Target, a peptidase C39 domain-containing protein from an Acidobacteriota bacterium: MHLLGTILVACTLSSVLSAQGTGTTSPGEVPGGDASDNGVWLDVPFFPQRENGCGASSLAMVIQYWKSPPAGDPDVIFSSLYSEEQQGIPASRLTEYLEANGFHAFTFRGDLSEAKKHLLKGRPLIVSLKRSTLHYVVVVGFDEQEKVVLLNDPAVKKLSKMDEREFLKSWKPTDHWTLLAVPDGTLQ

Starting nanobody, numbered sequentially along the chain: QVQLVESGGGLVQAGGSLRLSCAASGLTFSDYTMGWFRQAPGKEREFVAAITWDGSTKYADSVKGRFTISRDNSKNTQYLQMNSLKPEDTAVYYCAAALGRAFGTSRAYSYWGQGTQVTVSS

Co-folded model of the target and the binder:
């Protein structure tokens, strides 16, 4: 794990995928209680990214899942953390920002079973996936019947479905890089 | 020490109304999603309604249109207005609190009240 702090994610998707998502698509009614164990869908706000801004958008989505605005403004995060030299936001800056803003931040090699346990406890995760390039997305849920992971992909859309096999294939090249952020006082 | 204290339960005839309250202490109320769950004897606990810190709401299908959840952040209190009550609404109603926007998943709620009995007679 000694090299995970050096992950740099450059979000190379076209600016044409800008700003259509306001992050307000309401999910359908969530079934009551734990009796429906087919999955979970967390109401994580959506913020489309600027070019190279997937880290800022992903961080904003997670922060605003936990805290009301003005916390987690994506433009403020981008301006504060973006590195022009590196054409992105270094992973270490994500965790530093979270720790400075009332969160405990944990980076680790993820596991799908453990990710589902976090999701069932209402904890979204930032992961780094590799397709053509490295890319940050927010894992917001899963569905056991369809065998999909639910993502807020700042380059694409809110609540994008990805087959679990494809998710794992995209996650493996980053050594399953995962960031869990929880507000101070939520872990006992 | 976090405490959630429900009030407003009781006996009511079918078609009647009740208003439940839940007063919270020991937490920063404006950071929490507040929820109501209910449990009838011999049944599993089920989601009723939730309201996020920014006012977004969700309801179980069985109560939609009859129940209204609200909150007053200045009083650290949430409310459940229950109208057109039916005998199947009879249950112990629990107040619950979660950080974040986790609506109907009971595992996401970190704090629970002791419950208040609602009994709807036919």
């Amino acid at each position: 794990m000694h090299l995970l702090g050096t992950i740099l994610v450059a979000c190379t998707l076209s600016s044409v995928l800008s700003a259509q998502g306001t992050g307000t698509t309401s999910p359908g009614e969530v079934p009551g209680g734990d009796a429906s164990d087919n999955g979970v869908w967390l109401d994580v706000p959506f913020f489309p990214q600027r070019e190279n801004g997937c880290g800022a958008s992903s961080l904003a989505m997670v922060i605003q899942y936990w805290k009301s605005p003005p916390a987690g403004d994506p433009d403020v995060i981008f301006s504060s953390l973006y590195s022009e030299e590196q054409q992105g936001i270094p992973a270490s800056r994500l965790t530093e920002y979270l720790e400075a803003n009332g969160f405990h931040a944990f980076t680790f090699r993820g596991d799908l079973s453990e990710a589902k346990k976090h999701l069932l406890k209402g904890r979204p995760l930032i992961v780094s996936l590799k397709r053509s390039t490295l890319h940050y997305v927010v894992v917001v849920g899963f569905d056991e019947q369809e065998k999909v992971v639910l993502l807020n992909d700042p380059a694409v859309k809110k609540l994008s479905k990805m087959d679990e096999r494809e998710f794992l294939k995209s996650w493996k090249p980053t050594d399953h890089w995962t960031l869990l952020a929880v507000p101070d006082g939520t872990l006992q | 020490q976090v405490q959630l204290v429900e009030s407003g339960g009781g006996l009511v005839q079918a078609g009647g109304s009740l208003r439940l309250s839940c007063a919270a202490s020991g937490l920063t109320f404006s950071d929490y999603t507040m929820g109501w769950f209910r449990q009838a004897p011999g049944k599993e606990r089920e989601f009723v309604a939730a309201i996020t810190w920014d006012g977004s709401t969700k309801y179980a299908d069985s109560v939609k249109g009859r129940f209204t959840i609200s909150r007053d952040n200045s009083k650290n209190t949430q409310y459940l207005q229950m109208n057109s009550l039916k005998p199947e609404d009879t249950a112990v109603y629990y107040c619950a609190a979660a950080l974040g926007r986790a609506f109907g998943t009971s595992r996401a709620y970190s704090y629970w009240g002791q419950g208040t009995q609602v009994t709807v007679s036919s």

All structures and changes in binding described here are computed predictions, unconfirmed by measurement.

## Variant 1: R101Y

True or false: R101Y, in CDR3, would outperform the starting design.

Prediction: False, it would underperform badly. The binder's Arg101 forms a salt bridge with the target's Asp43, hydrogen-bonds to its backbone, and rests against Pro45 and Tyr65. With tyrosine, no reliable complex emerges, probably because a neutral ring cannot replace that charge pairing.

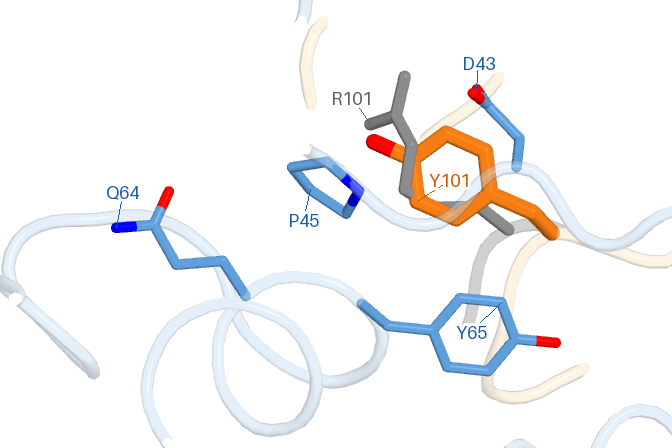
R101Y laid onto the earlier pose, with the old side chain gray, the new one orange, and target residues including Asp43 and Tyr65 blue. Dashes in these pictures mark polar contacts in a single prediction; only those that persist from model to model count as bonds in the text.

## Variant 2: D31R and Y59S

Is the version with D31R in CDR1 and Y59S in CDR2 a better binder than the running best?

Prediction: No, it is a poorer binder. Asp31 only grazes the target's Trp66, whereas Arg31 lies against Pro183. Ser59 gives up tyrosine's faint contact with the target's Glu29. The binder shifts and its Leu99 leaves Pro183, so the new contact may merely displace an old one.

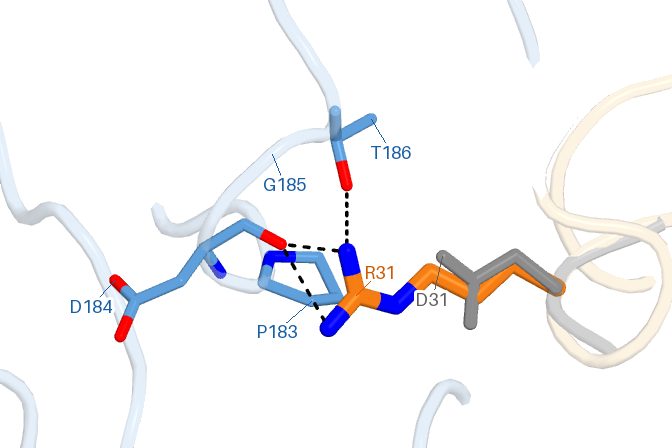
D31R near target Pro183 and Thr186, with the old binder laid onto the new pose.

## Variant 3: F103W and S106D

Compared with the running best, do the CDR3 edits F103W and S106D improve binding?

Prediction: No, binding declines sharply. The binder's Phe103 sits against the target's Asp43, while Ser106 has no lasting partner. The variant finds no dependable pose. Tryptophan may be too bulky, or aspartate unwelcome near the target's acidic residues; the pair leaves this unresolved.

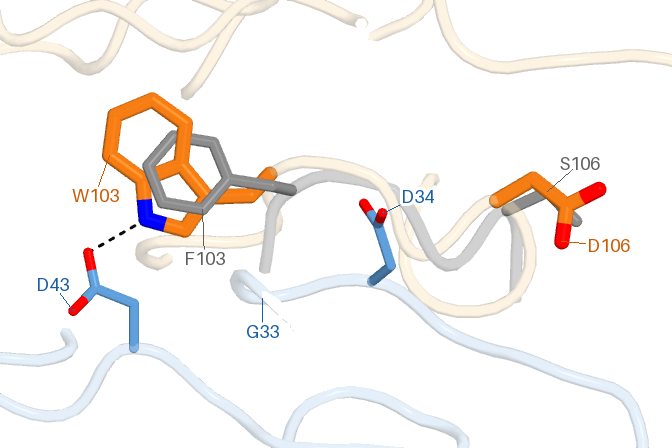
F103W and S106D with target Gly33, Asp34 and Asp43.

## Variant 4: S106H

Does S106H, in CDR3, help or hurt?

Prediction: Neither. Like serine, histidine makes no consistent contact with the target, which may explain the tolerance. The binder's Ala102 gains a backbone hydrogen bond to the target's Tyr65 without evident benefit. The starting design remains the running best.

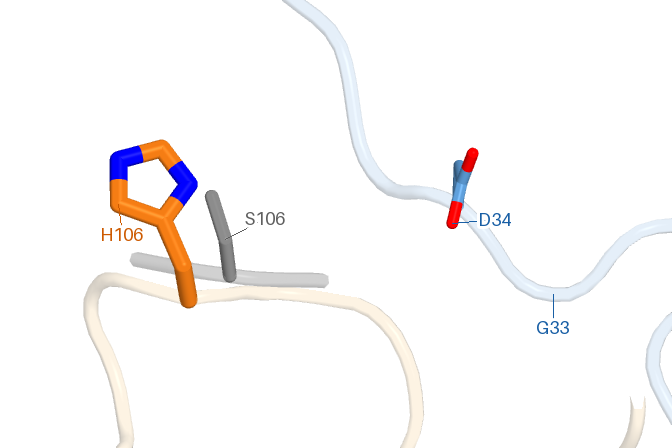
S106H with target Gly33 and Asp34.

## Variant 5: A108D

True or false: A108D, in CDR3, would outperform the running best.

Prediction: False, it would fall far behind. The binder's Ala108 brushes the target's Leu120, Lys121 and Gly122 at the end of a helix. Aspartate leaves no credible complex. Despite the nearby lysine, this spot may be too tight or too sheltered from water for a carboxylate.

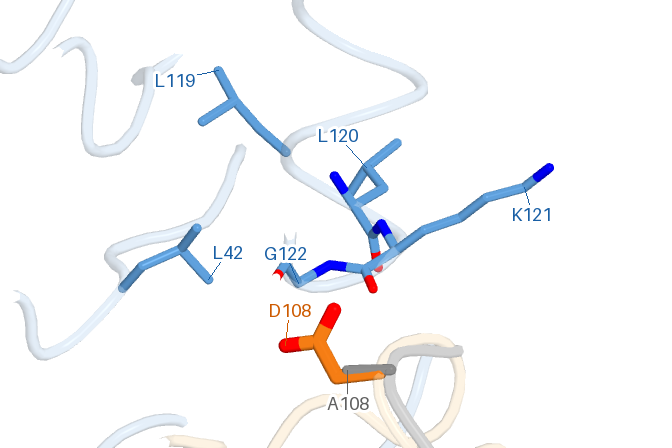
A108D laid onto the earlier pose, beside target Leu120, Lys121 and Gly122.

## Variant 6: G104H and S106R

Is the version with G104H and S106R, both in CDR3, a better binder than the running best?

Prediction: Yes, it is the better binder. Gly104 makes a backbone-to-backbone hydrogen bond with the target's Gly33. In a shifted pose, His104 instead lies along Gly32, Gly33 and Asp34 and hydrogen-bonds to the Asp34 backbone. The binder's Arg106 has no stable contact, though its charge could complement this acidic region. Neither edit can take sole credit, and both carry forward.

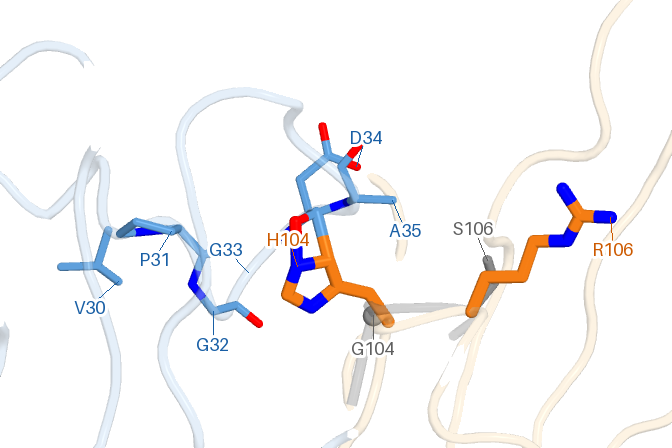
G104H and S106R beside the target stretch from Val30 to Ala35.

## Variant 7: L99M and H104G

Compared with the running best, do the CDR3 edits L99M and H104G improve binding?

Prediction: Yes, binding improves. Met99 meets the target's Trp66 and Pro183 just as leucine does, and its flexible chain may fit them more comfortably. The pose moves again, with Gly104 trading histidine's contacts for the original bond to the target's Gly33. Histidine thus appears dispensable. The running best now carries L99M and S106R.

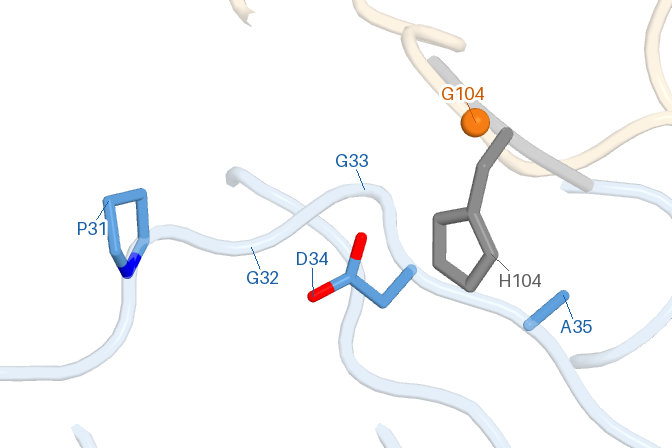
H104G beside target Gly32, Gly33 and Asp34.

## Variant 8: K58Y

Does K58Y, in CDR2, help or hurt?

Prediction: It hurts a great deal. The binder's Lys58 forms a salt bridge with the target's Asp34; tyrosine hydrogen-bonds to Asp43 instead, and the binder repositions. Its Trp53, Ala102 and Thr105 gain contacts with the target's Pro69, Tyr65 and Leu120, respectively. In this design, those gains apparently cannot offset the lost charge pair and altered pose.

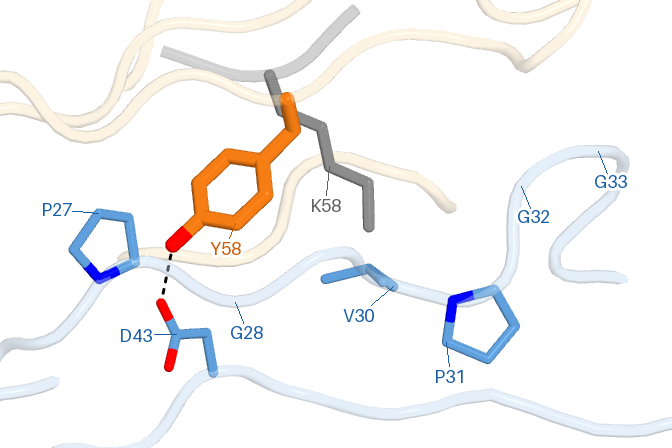
K58Y with target residues including Val30, Gly33 and Asp43.

## Variant 9: R101I and G104N

True or false: R101I with G104N, both in CDR3, would outperform the running best.

Prediction: False, it would do far worse. Arg101 holds the target's Asp43 and now also pairs backbones with Tyr65, while Gly104 bonds to Gly33. No convincing complex survives the edits. Isoleucine's inability to form a salt bridge is a likely cause, although asparagine may contribute.

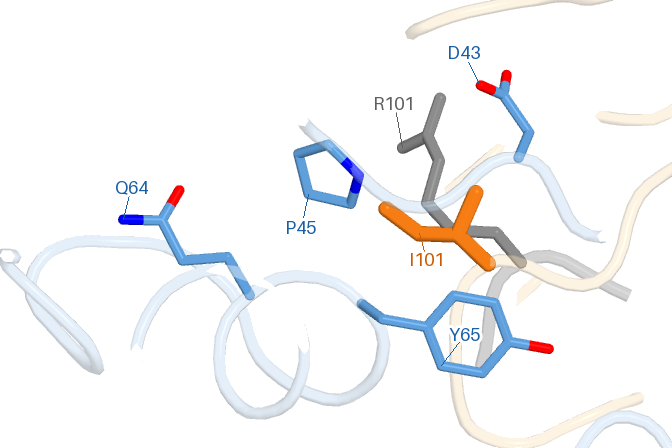
R101I with target Asp43, Pro45, Gln64 and Tyr65.

## Variant 10: R101K

Is the version with R101K, in CDR3, a better binder than the running best?

Prediction: No, it is a much poorer binder. Lysine still touches the target's Asp43 and keeps the backbone bond to Tyr65, which the binder's Trp53 now also contacts. However, the salt bridge, the bond to Asp43's backbone and the Pro45 contact disappear. Positive charge alone seems insufficient: arginine's reach and broad, hydrogen-bonding tip probably matter.

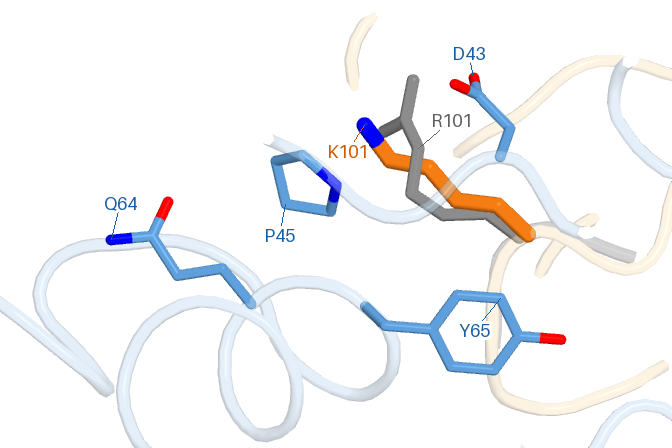
R101K with target Asp43, Pro45, Gln64 and Tyr65.

## Variant 11: T52S and R107L

Compared with the running best, do T52S in CDR2 and R107L in CDR3 improve binding?

Prediction: Yes, binding improves. Neither Thr52 nor Ser52 engages the target consistently. Leu107 rests on the target's Lys121 as arginine does, and the binder's Met99 now also reaches Thr186. Leucine plausibly suits lysine's hydrocarbon stem while removing repulsion between like charges, but its effect is not isolated. Both edits carry forward.

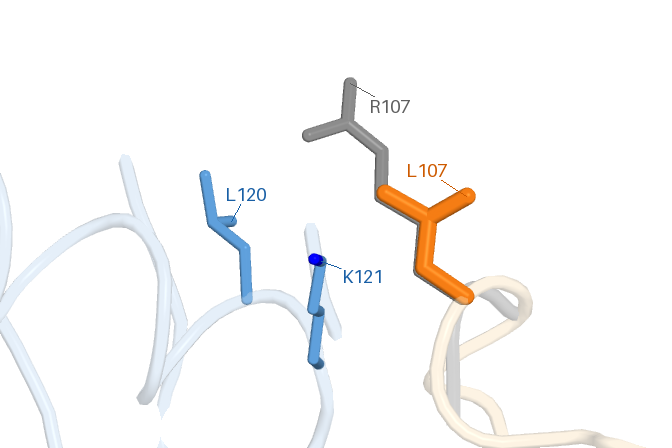
R107L beside target Leu120 and Lys121.

## Variant 12: S56G and K58Y

Does combining S56G and K58Y, both in CDR2, help or hurt?

Prediction: Neither. Gly56 loses serine's light touch on the target loop around Gly28. Tyr58 lies against the target's Val30 and Pro31, surrendering lysine's Asp34 salt bridge and hydrogen bond to the Val30 backbone.

As the pose shifts, the binder's Phe47 gains contact with the target's Val30, and its Phe103 and Gly104 with Pro31. Meanwhile, its Thr57 loses backbone bonds to Gly28 and Val30, and its Lys64 loses a salt bridge to Glu29. These trades may balance, suggesting that the cost of K58Y depends on the surrounding sequence. Neither edit is kept.

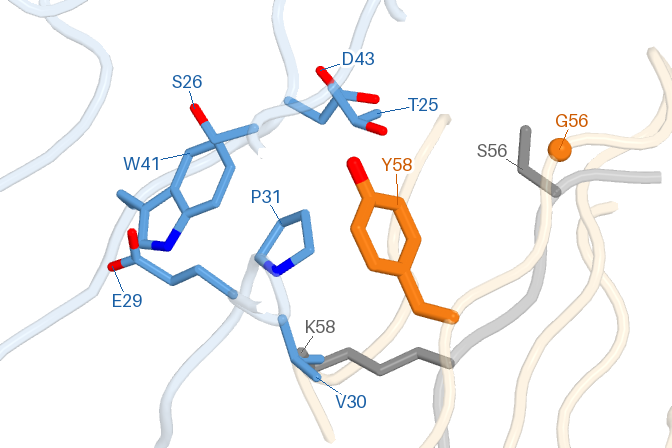
K58Y and S56G with target residues including Glu29, Val30 and Pro31.

## Variant 13: Y59N and G100F

True or false: Y59N in CDR2 with G100F in CDR3 would outperform the running best.

Prediction: False, it would underperform severely. The binder's Tyr59 skims the target's Glu29, and Gly100 sits just at the surface of Tyr65 and Trp66. The variant has no trustworthy pose. A phenyl ring may not fit where glycine does, though Y59N could share the blame.

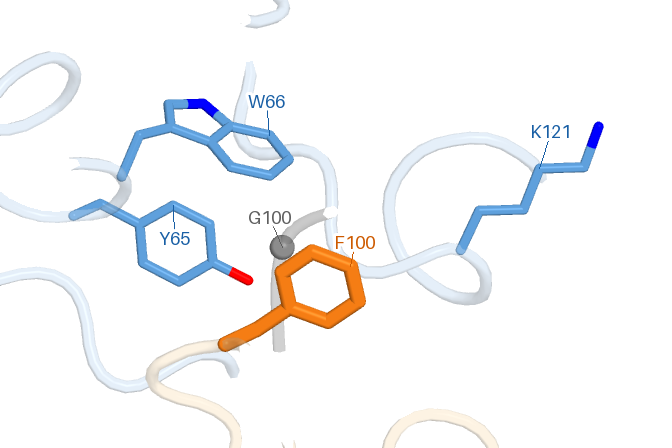
G100F with target Tyr65, Trp66 and Lys121.

## Variant 14: M99F and G100Y

Is the version with M99F and G100Y, both in CDR3, a better binder than the running best?

Prediction: No, it is far poorer. Met99 nestles against the target's Trp66, Pro183 and Thr186, with Gly100 close to Tyr65 and Trp66. With rings at both positions, no well-defined complex forms. Crowding at 100 would fit this variant and the previous one, but neither tests it alone.

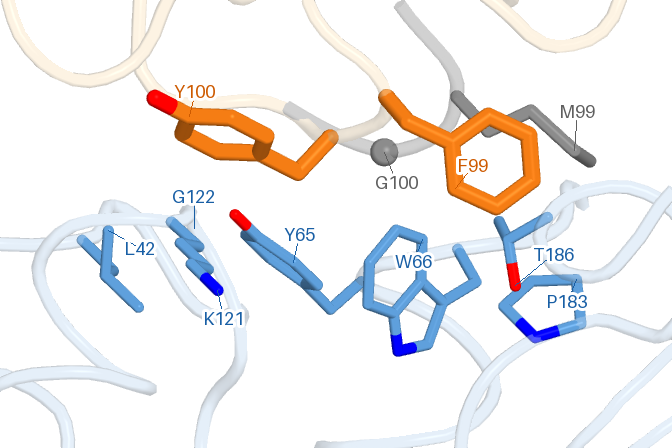
M99F and G100Y with target residues including Tyr65, Trp66, Pro183 and Thr186.

## Variant 15: W53L and T105Y

Compared with the running best, do W53L in CDR2 and T105Y in CDR3 improve binding?

Prediction: No, binding declines. Trp53 spans the target from Tyr65 to Ser68, whereas leucine reaches only Lys67. Tyr105 exchanges threonine's hydrogen bonds to the target's Gly33 for bonds to the Asp34 and Trp41 backbones, and spreads across Gly33 to Ala35 and Val40 to Leu42. Losing tryptophan's broad face may outweigh this, or the tyrosine may itself be costly.

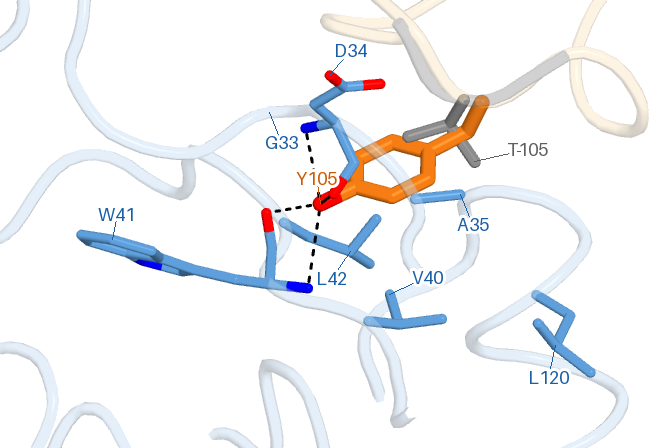
T105Y with target residues including Asp34, Val40, Trp41 and Leu42.

## Variant 16: Y59H

Does Y59H, in CDR2, help or hurt?

Prediction: It helps. Where tyrosine hardly meets the target's Glu29, histidine settles against it and hydrogen-bonds through both side chain and backbone. The binder's Thr57 also gains a bond to Glu29, and its Lys58 one to the target's Gly32 backbone, although its Lys64 loses the Glu29 salt bridge. The smaller, polar ring probably lets CDR2 fit this loop more closely. The edit is kept.

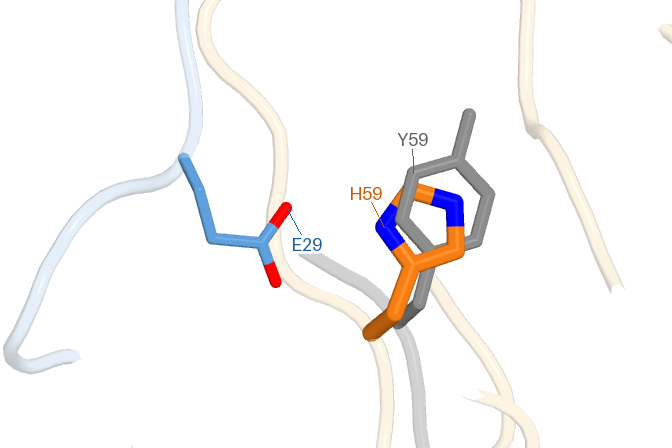
Y59H beside target Glu29.

## The overall best

Variant 16 carries T52S, Y59H, L99M, S106R and R107L. It has a confidently modelled interface and is predicted to bind far better than the starting design.

Its sequence: QVQLVESGGGLVQAGGSLRLSCAASGLTFSDYTMGWFRQAPGKEREFVAAISWDGSTKHADSVKGRFTISRDNSKNTQYLQMNSLKPEDTAVYYCAAAMGRAFGTRLAYSYWGQGTQVTVSS

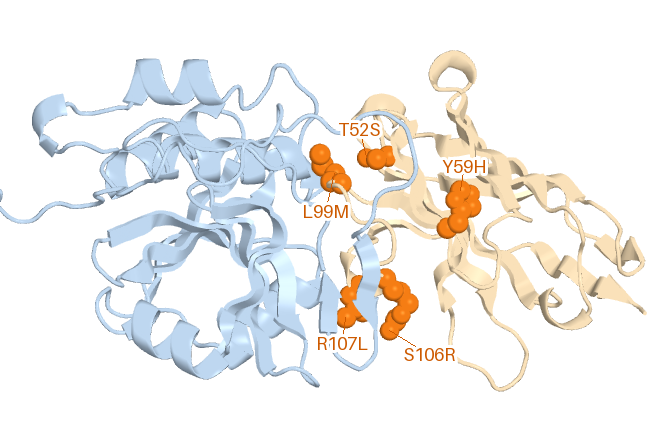
The whole final complex, with the target pale blue, the binder pale orange and side chains that differ from the start as orange spheres.

## What this target wants

The predictions favor arginine at binder position 101, gripping the target's Asp43 beside Pro45 and Tyr65; even lysine falls well short. Around it, they favor broad Trp53 across the target's Tyr65 to Ser68, flexible, nonpolar Met99 on Trp66, Pro183 and Thr186, and nonpolar Leu107 against Leu120 and Lys121. Support for these last choices comes from paired edits.

Along the target's Gly28 to Asp34 stretch, they favor hydrogen bonds and complementary charge. The binder's Thr57 pairs with the target backbone, Lys58 bridges to Asp34, and His59 bonds to Glu29. Its Phe103 covers the target's Val30, Gly33 and Asp43, while Gly104 bonds to Gly33.

The predictions disfavor replacing the binder's Arg101, putting aspartate at 108, or introducing K58Y alone. More tentatively, they disfavor aromatic rings at 100, shrinking Trp53, and combining F103W with S106D. Extra contacts do not reliably improve predicted binding when established ones are lost in exchange.